# Side-chain choices in a minibinder against ClpS

The target is the bacterial ATP-dependent Clp protease adapter protein ClpS.

Target sequence: MRSKEVLQEHSVKLQQKPRPKRQPRYHVILWDDDEHTYDYVIQMMRELFGYPEEQGFQIAAGVDQAGRAICLTTTREHAELKRDQIHAYGKDRLIRQCKGSMWASIEPQPETT

Starting binder, a helical protein of 84 residues: GPAEREEELFRLADQYIARLDRAFEEGVETLTAEALIERGADIYDEFVEEVKGDPNARRPIKRLRLQLGFFAQDAREAAAAKAQ

Co-folded model of the target and the binder:
Amino acid sequence: MRSKEVLQEHSVKLQQKPRPKRQPRYHVILWDDDEHTYDYVIQMMRELFGYPEEQGFQIAAGVDQAGRAICLTTTREHAELKRDQIHAYGKDRLIRQCKGSMWASIEPQPETT
Amino acid sequence: GPAEREEELFRLADQYIARLDRAFEEGVETLTAEALIERGADIYDEFVEEVKGDPNARRPIKRLRLQLGFFAQDAREAAAAKAQ
């Protein structure tokens, strides 16, 4: 009978560990330096994150004013990918002294206290 | 003192910003975006070299760097408008 099969399938689903709905969240942090222009940040935010120019400008301004800004809050694996993409983005062509990409890091989102 | 020197360097940076503006006006119709941007980068490099080693130049350099970024963005936008 189909009811026993349905119960067995339901039992198997109940025996599987449900995936947590909440995943740890991580910030991708972009850090200030003296070798990159706002234009570079705006272009990088557009290309790597799909952000419109105004959002990229606000991130650049935040980096400039506060020394760092959060670019994205996401899962750990996705944050690691984005950090690595920032590190691979390259030099700012406008600044001939520029030696490489901007620096980024990830950090876990703090608990509310 | 250091505050007076920083103010002198801001006035010098403002002269370089005016040079950026003139370079844009002179080149926007006749140069490629790449060539115009290179001219702006040259102006920036001249300022950095002129004030090299002065501890009071950090903020004046940052002001000019901001304007160089806008200059580059404007050059690309102008070139895109011509291509349409």

The site on ClpS spans helices and loops. It offers acidic side chains (Asp32, Asp34, Asp39, Glu53, Asp64), two aromatic rings (Tyr38, Phe57), and a loop bearing Leu94, Ile95 and Arg96. The binder's second helix faces that loop, while its third runs across the site.

Every structure and outcome here is computed, and none comes from a measurement. Each step mutates the baseline, meaning the best design so far, and is compared with it.

## 1. Binder positions 58 and 62

With asparagine in place of Arg58 and arginine in place of Lys62, the complex is predicted to be less stable. In the baseline, Arg58 only grazes target Asp34, while Lys62 forms salt bridges with target Asp32 and Asp64. The variant has no reliably placed complex, so its contacts cannot be read. Losing a positive charge near acidic residues may hurt, as may arginine's different shape at 62. Neither mutation is kept.

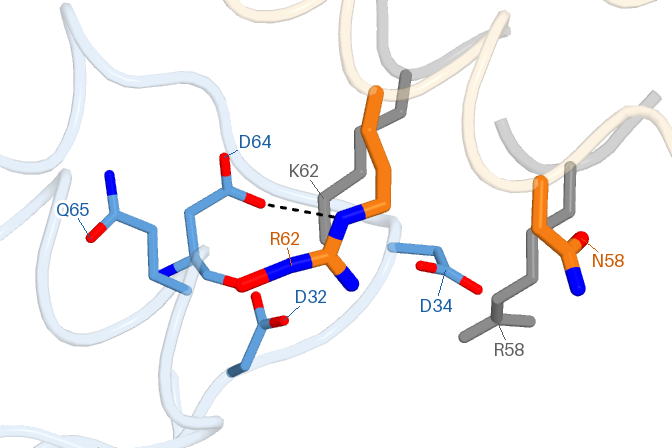
Arginine in place of Lys62 and asparagine in place of Arg58, with old side chains gray, new ones orange, and target Asp32, Asp34, Asp64 and Gln65 blue. The close-ups each come from a single predicted structure, whose polar contacts are dashed; the description keeps to bonds found in a majority of the models.

## 2. Binder positions 41 and 73

This step tries tyrosine in place of Ala41 and lysine in place of Gln73; modelled binding drops. Ala41 lies just within reach of target Leu94 and Arg96, and Gln73 hydrogen-bonds to target Glu53. The variant's position on ClpS is uncertain. A large ring might crowd the target loop, but its effect cannot be separated from the lysine's.

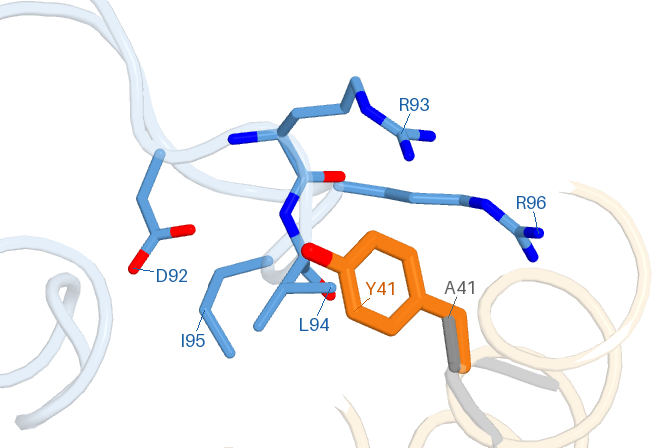
Tyrosine in place of Ala41, overlaid on the baseline pose beside target Asp92 through Arg96.

## 3. Binder positions 42 and 76

Predicted affinity with glutamine in place of both Asp42 and Arg76 turns out lower. Asp42 pairs with target Arg96, and Arg76 with target Asp39. Glutamine can hydrogen-bond but has no charge, so it can reproduce neither salt bridge. That may be why no dependable binding arrangement emerges.

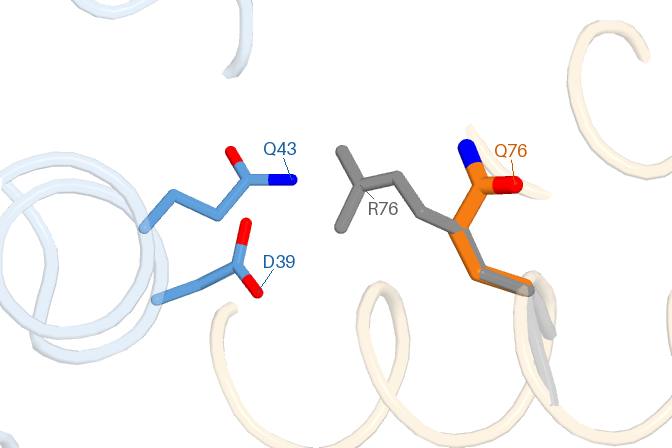
Glutamine in place of Arg76, overlaid on the baseline pose beside target Asp39 and Gln43.

## 4. Binder positions 42 and 65

With glutamine in place of Asp42 and tyrosine in place of Arg65, the modelled complex is less stable. Arg65 does several jobs: it forms a salt bridge with target Asp34, hydrogen-bonds to that residue's backbone, and lies against target Asp34, Thr37 and Ile95. A rigid, neutral ring is unlikely to do all this, and the charge facing target Arg96 goes too. The variant cannot be placed with certainty.

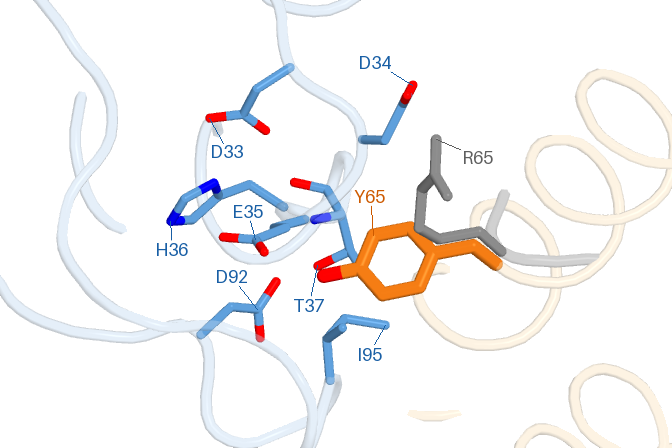
Tyrosine in place of Arg65, overlaid on the baseline pose among target residues including Asp34, Thr37 and Ile95.

## 5. Binder positions 42 and 65

Here the mutations are alanine in place of Asp42 and valine in place of Arg65; predicted binding drops. The original salt bridges to target Arg96 and Asp34 are impossible with these short, nonpolar side chains, and the complex is again unresolved. Steps 4 and 5 suggest that at least one of the two original residues matters, without showing which.

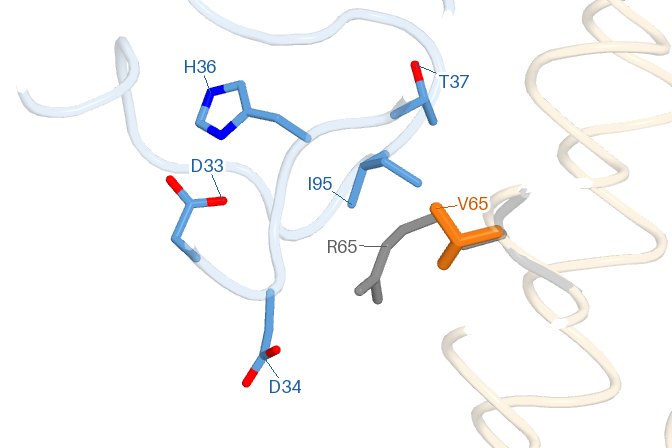
Valine in place of Arg65, overlaid on the baseline pose near target Asp34, Thr37 and Ile95.

## 6. Binder position 76

Computed affinity with tyrosine in place of Arg76 turns out lower. Arginine forms a salt bridge with target Asp39, whereas the tyrosine variant finds no clear seat on the target. Because this mutation comes alone, the loss belongs to position 76. The likely cause is the missing positive charge, though the ring's bulk may contribute.

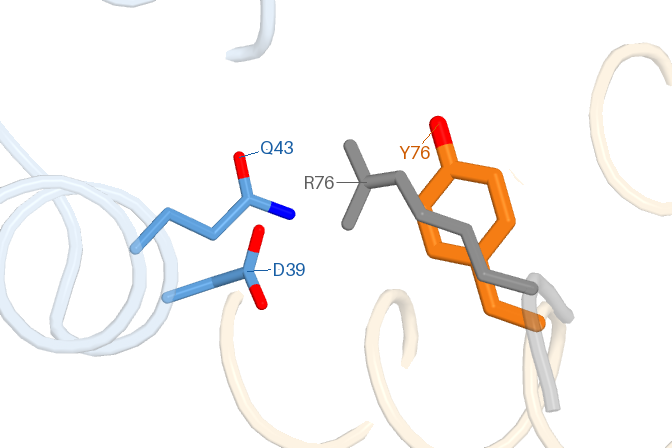
Tyrosine in place of Arg76, with target Asp39 and Gln43.

## 7. Binder position 41

With aspartate in place of Ala41, the complex is expected to be less stable. Alanine makes only marginal contact with target Leu94 and Arg96. An acid might seem a good partner for that arginine, yet no trustworthy complex results. Plausibly, a carboxylate is costly to shield from water beside the leucine, or is repelled by the binder's own Glu38, Asp42 and Asp45.

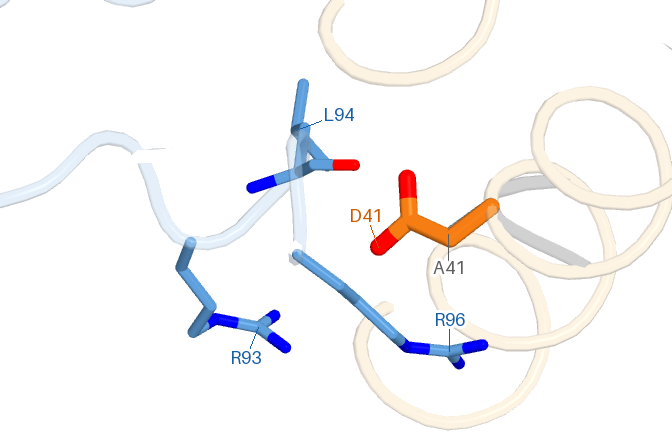
Aspartate in place of Ala41, overlaid on the baseline pose beside target Arg93, Leu94 and Arg96.

## 8. Binder positions 42 and 73

This step tries glutamate in place of Asp42 and tyrosine in place of Gln73; computed binding falls. The original residues make a salt bridge to target Arg96 and a hydrogen bond to target Glu53, respectively. Glutamate keeps the charge but reaches farther, and tyrosine adds bulk. With the variant's geometry in doubt, the contacts cannot say which is responsible.

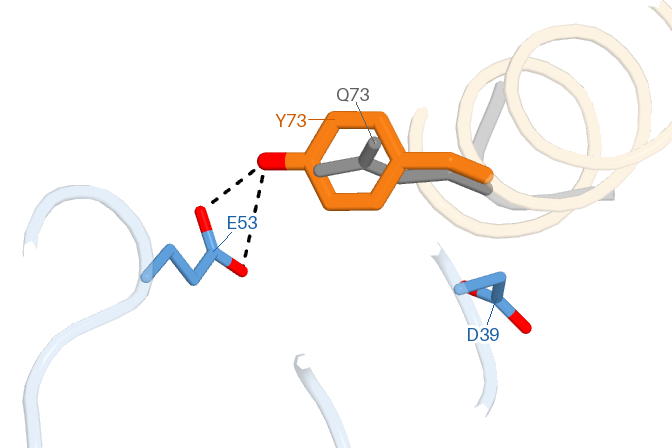
Tyrosine in place of Gln73, with target Asp39 and Glu53.

## 9. Binder positions 41 and 66

Predicted affinity with tryptophan in place of both Ala41 and Leu66 comes out lower. Leu66 rests against target Tyr38, and Ala41 skims target Leu94 and Arg96. The largest side chain may overfill either space, although the model is too uncertain to show a clash. The starting design remains the baseline.

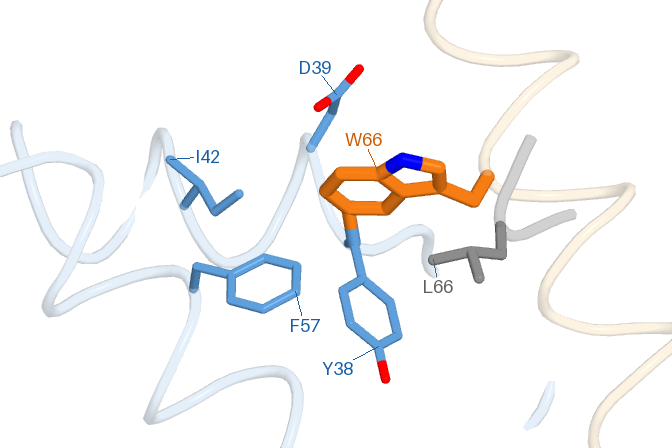
Tryptophan in place of Leu66, with target Tyr38, Asp39, Ile42 and Phe57.

## 10. Binder positions 66 and 73

With lysine in place of Leu66 and isoleucine in place of Gln73, the complex is predicted to be far more stable. Lys66 keeps leucine's contact with target Tyr38 and adds a salt bridge to target Asp64. Lysine can do both because it has a hydrocarbon stem and a charged tip. Ile73 gives up the hydrogen bond to target Glu53 and settles against target Asp39.

Elsewhere, binder Asp45 gains a hydrogen bond to target Gln97, and binder Arg58 and Phe70 close up against target Asp34 and Tyr38, respectively. Neither mutation can be credited alone, and both enter the baseline.

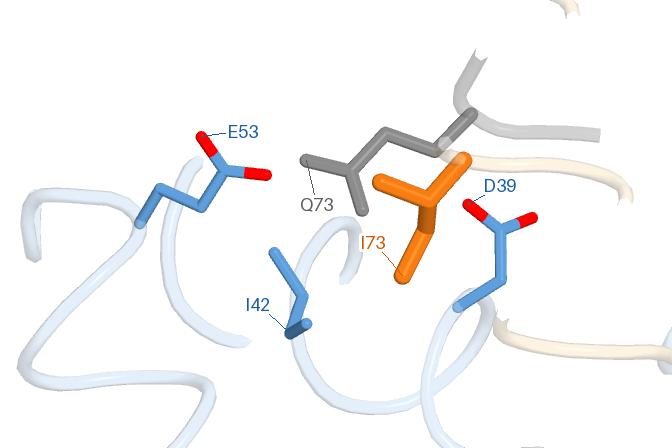
Isoleucine in place of Gln73, with target Asp39, Ile42 and Glu53.

## 11. Binder positions 62 and 72

Here the mutations are glutamine in place of Lys62 and leucine in place of Ala72; modelled binding drops sharply. Lys62 bridges target Asp32 and Asp64, while Ala72 nestles against target Asp39 and Leu94. The variant has no well-defined placement. Lost charge at 62, crowding at 72, or both could explain this, and neither mutation is kept.

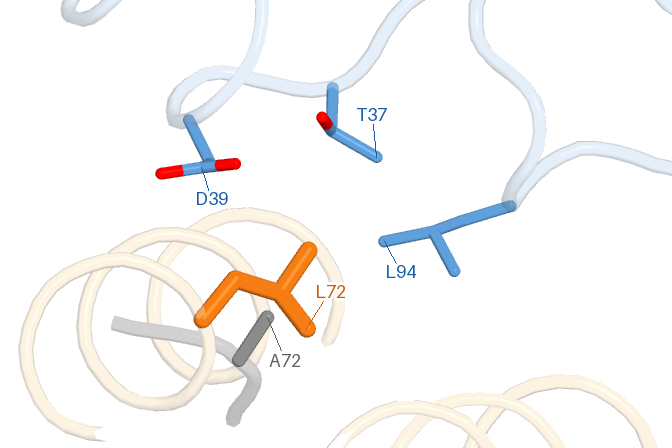
Leucine in place of Ala72, with target Thr37, Asp39 and Leu94.

## 12. Binder positions 41 and 72

Computed affinity with leucine in place of Ala41 and valine in place of Ala72 turns out much lower. Both alanines face target Leu94, Ala41 loosely and Ala72 closely, and the new contacts cannot be assigned. Enlarging position 72 is common to this step and the previous one, which suggests limited room there, though neither step isolates it.

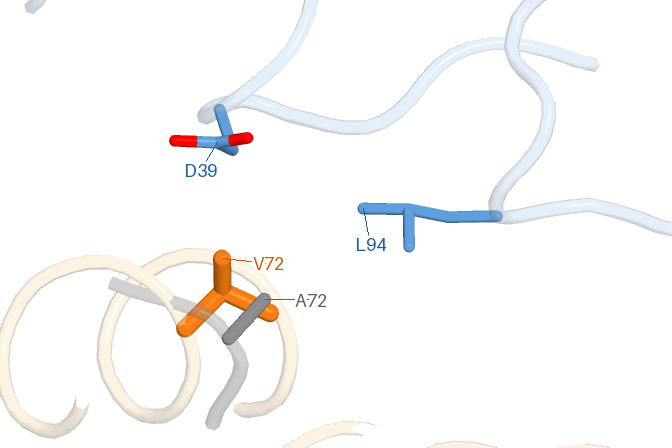
Valine in place of Ala72, with target Asp39 and Leu94.

## 13. Binder positions 45 and 73

With tyrosine in place of Asp45 and lysine in place of Ile73, the modelled complex is far less stable. Asp45 has a salt bridge to target Arg96 and a hydrogen bond to target Gln97, and Ile73 leans on target Asp39. The variant yields no credible arrangement. Removing the acid and replacing a compact nonpolar side chain may each contribute.

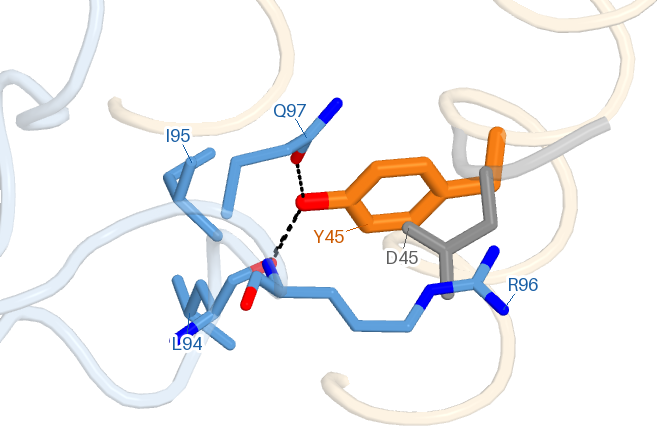
Tyrosine in place of Asp45, with target Leu94, Ile95, Arg96 and Gln97.

## 14. Binder positions 68 and 73

This step tries valine in place of Leu68 and lysine in place of Ile73; predicted binding falls steeply. Leu68 sits against target Leu94, which the shorter valine hardly reaches. Lys73 leaves target Asp39 to lie along target Glu53 and form a salt bridge with it. Binder Asp45 also loses its hydrogen bond to target Gln97, and binder Arg58 its close contact with target Asp34. The new salt bridge apparently cannot repay these losses, and the baseline stands.

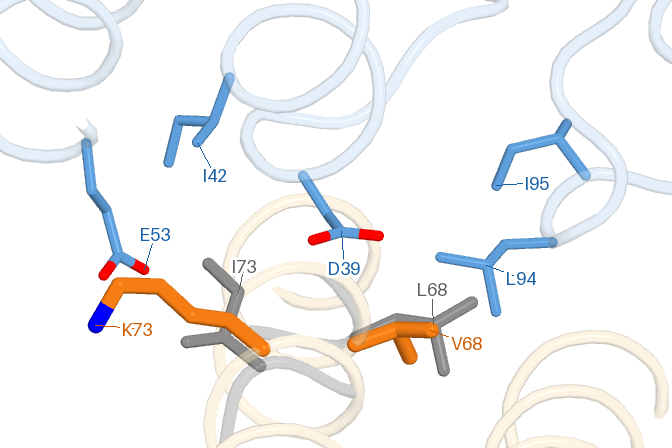
Lysine in place of Ile73 and valine in place of Leu68, with target Asp39, Ile42, Glu53, Leu94 and Ile95.

## 15. Binder position 77

Predicted affinity with lysine in place of Glu77 turns out much higher. Glu77 holds a negative charge close to target Glu53, and lysine turns that like-charge pair into a salt bridge. One mutation thus removes a repulsion and adds an attraction, which probably explains the size of the gain. Binder Ile73 also picks up contacts with target Tyr38 and Ile42, while binder Arg58 eases away from target Asp34. Lys77 joins the baseline.

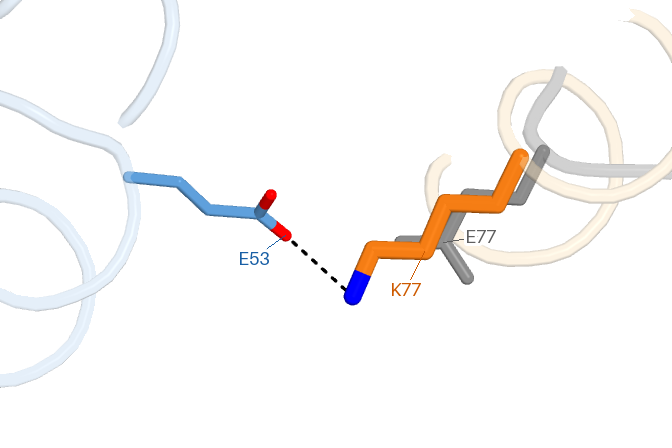
Lysine in place of Glu77, with target Glu53.

## 16. Binder position 18

With serine in place of Ala18, the complex is predicted to be about equally stable. This position lies in the first helix, and neither residue makes a lasting contact with ClpS. A small change away from the interface would be expected to matter little. The baseline keeps alanine.

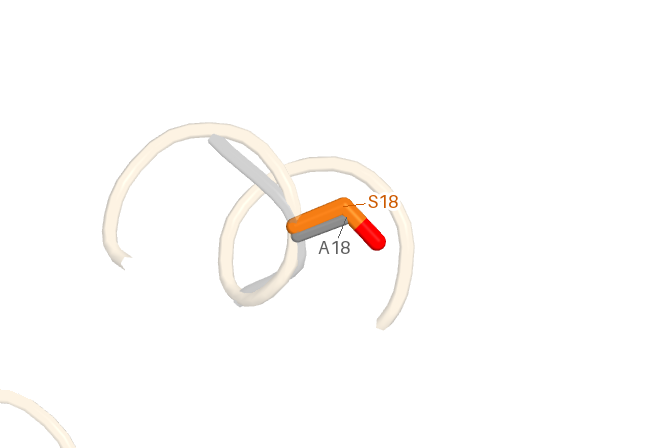
Serine in place of Ala18, with no target residue near enough to draw.

## 17. Binder positions 41 and 76

Here the mutations are isoleucine in place of Ala41 and lysine in place of Arg76; modelled binding rises. Isoleucine fits against target Leu94 and Arg96, which alanine only brushes, and lysine preserves the salt bridge to target Asp39. The added packing is a tempting explanation, but the mutations come together. Size alone is no guarantee, since variants with tyrosine, tryptophan or leucine at 41 all fare worse, each alongside another mutation. Ile41 and Lys76 both enter the baseline.

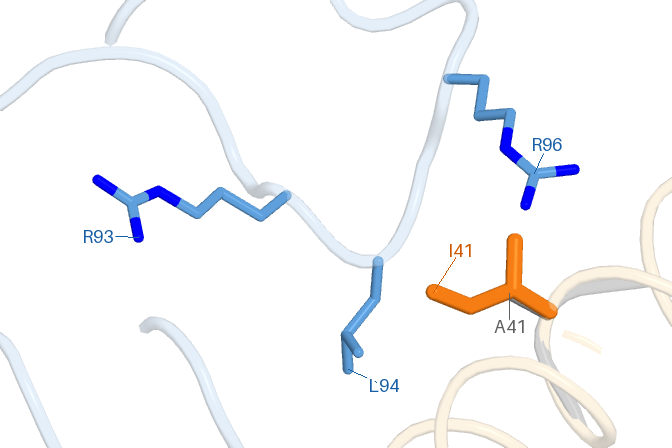
Isoleucine in place of Ala41, with target Arg93, Leu94 and Arg96.

## 18. Binder positions 45 and 73

Computed affinity with leucine in place of both Asp45 and Ile73 comes out much lower. Asp45 pairs with target Arg96, and Ile73 lies against target Tyr38 and Asp39. The variant's binding mode is unresolved. As in step 13, losing the acid at 45 is a plausible cause, but leucine's different branching at 73 may also matter. Neither mutation is kept.

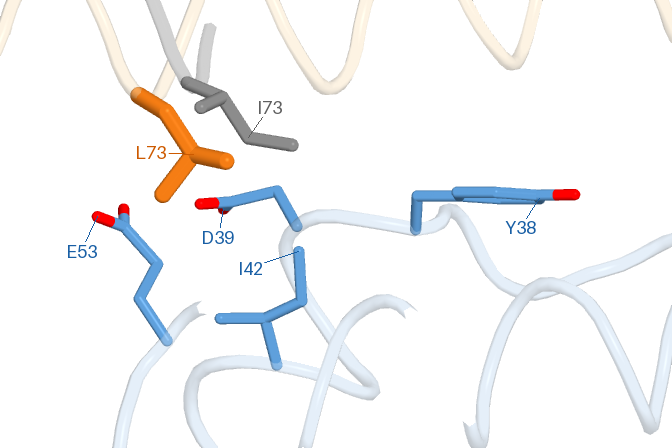
Leucine in place of Ile73, with target Tyr38, Asp39, Ile42 and Glu53.

## 19. Binder positions 70 and 77

With methionine in place of Phe70 and tyrosine in place of Lys77, the modelled complex is far less stable. Phenylalanine touches both target Tyr38 and Phe57, whereas methionine keeps only Phe57. Tyr77 rests on target Glu53 and hydrogen-bonds to it, but the salt bridge is gone.

Binder Lys62 gains a hydrogen bond to the backbone of target Asp64, while binder Lys66 loses its salt bridge to that residue. Binder Ala72 and Ile73 lose contact with target Asp39 and Tyr38, respectively. Packing and charge pairing both appear to suffer, and the baseline is unchanged.

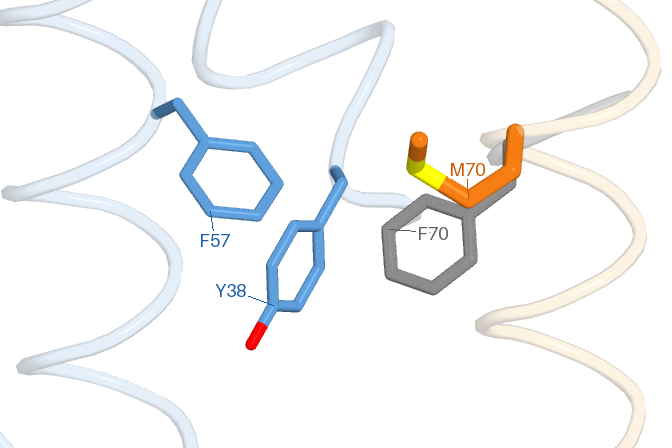
Methionine in place of Phe70, with target Tyr38 and Phe57.

## What ClpS wants from a binder

The best design is the baseline from step 17, carrying Ile41, Lys66, Ile73, Lys76 and Lys77. It is predicted to bind far better than the start, with a well-defined interface.

Final sequence: GPAEREEELFRLADQYIARLDRAFEEGVETLTAEALIERGIDIYDEFVEEVKGDPNARRPIKRLRKQLGFFAIDAKKAAAAKAQ

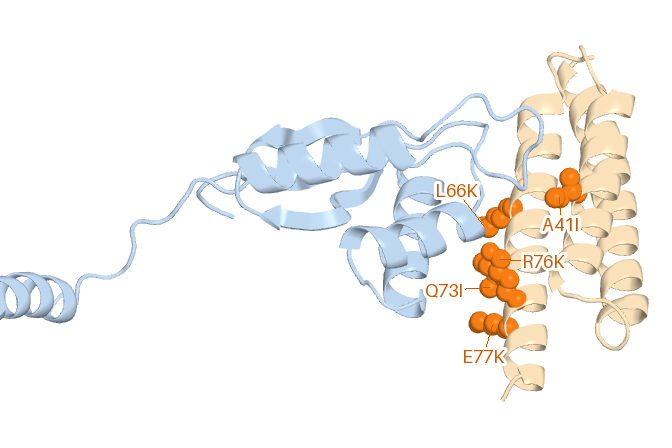
The whole final complex, with the target pale blue, the binder pale orange, and side chains that differ from the start as orange spheres.

The predictions favor positive charge along the binder's third helix, matched to the target's acids. Binder Arg58 and Arg65 pair with target Asp34, Lys62 with target Asp32 and Asp64, Lys66 with target Asp64, Lys76 with target Asp39, and Lys77 with target Glu53. The clearest evidence comes from the single mutations at 76 and 77. On the second helix the signs reverse, with binder Glu38, Asp42 and Asp45 gathered around target Arg96.

Between these charges, the predictions favor closely fitted nonpolar side chains. Binder Ile41, Leu68 and the small Ala72 meet target Leu94, and the ring of binder Tyr44 covers target Ile95. The aromatic Phe70 of the binder spans target Tyr38 and Phe57, while its branched Ile73 lies against target Tyr38 and Asp39.

They argue against an acid at binder position 41 or 77 and against tyrosine at 76. On the less certain evidence of paired mutations, they also disfavor removing the charges at 42, 45, 62 or 65, placing large rings at 41, 66 or 73, shortening Leu68, enlarging Ala72, and replacing Phe70 or Ile73.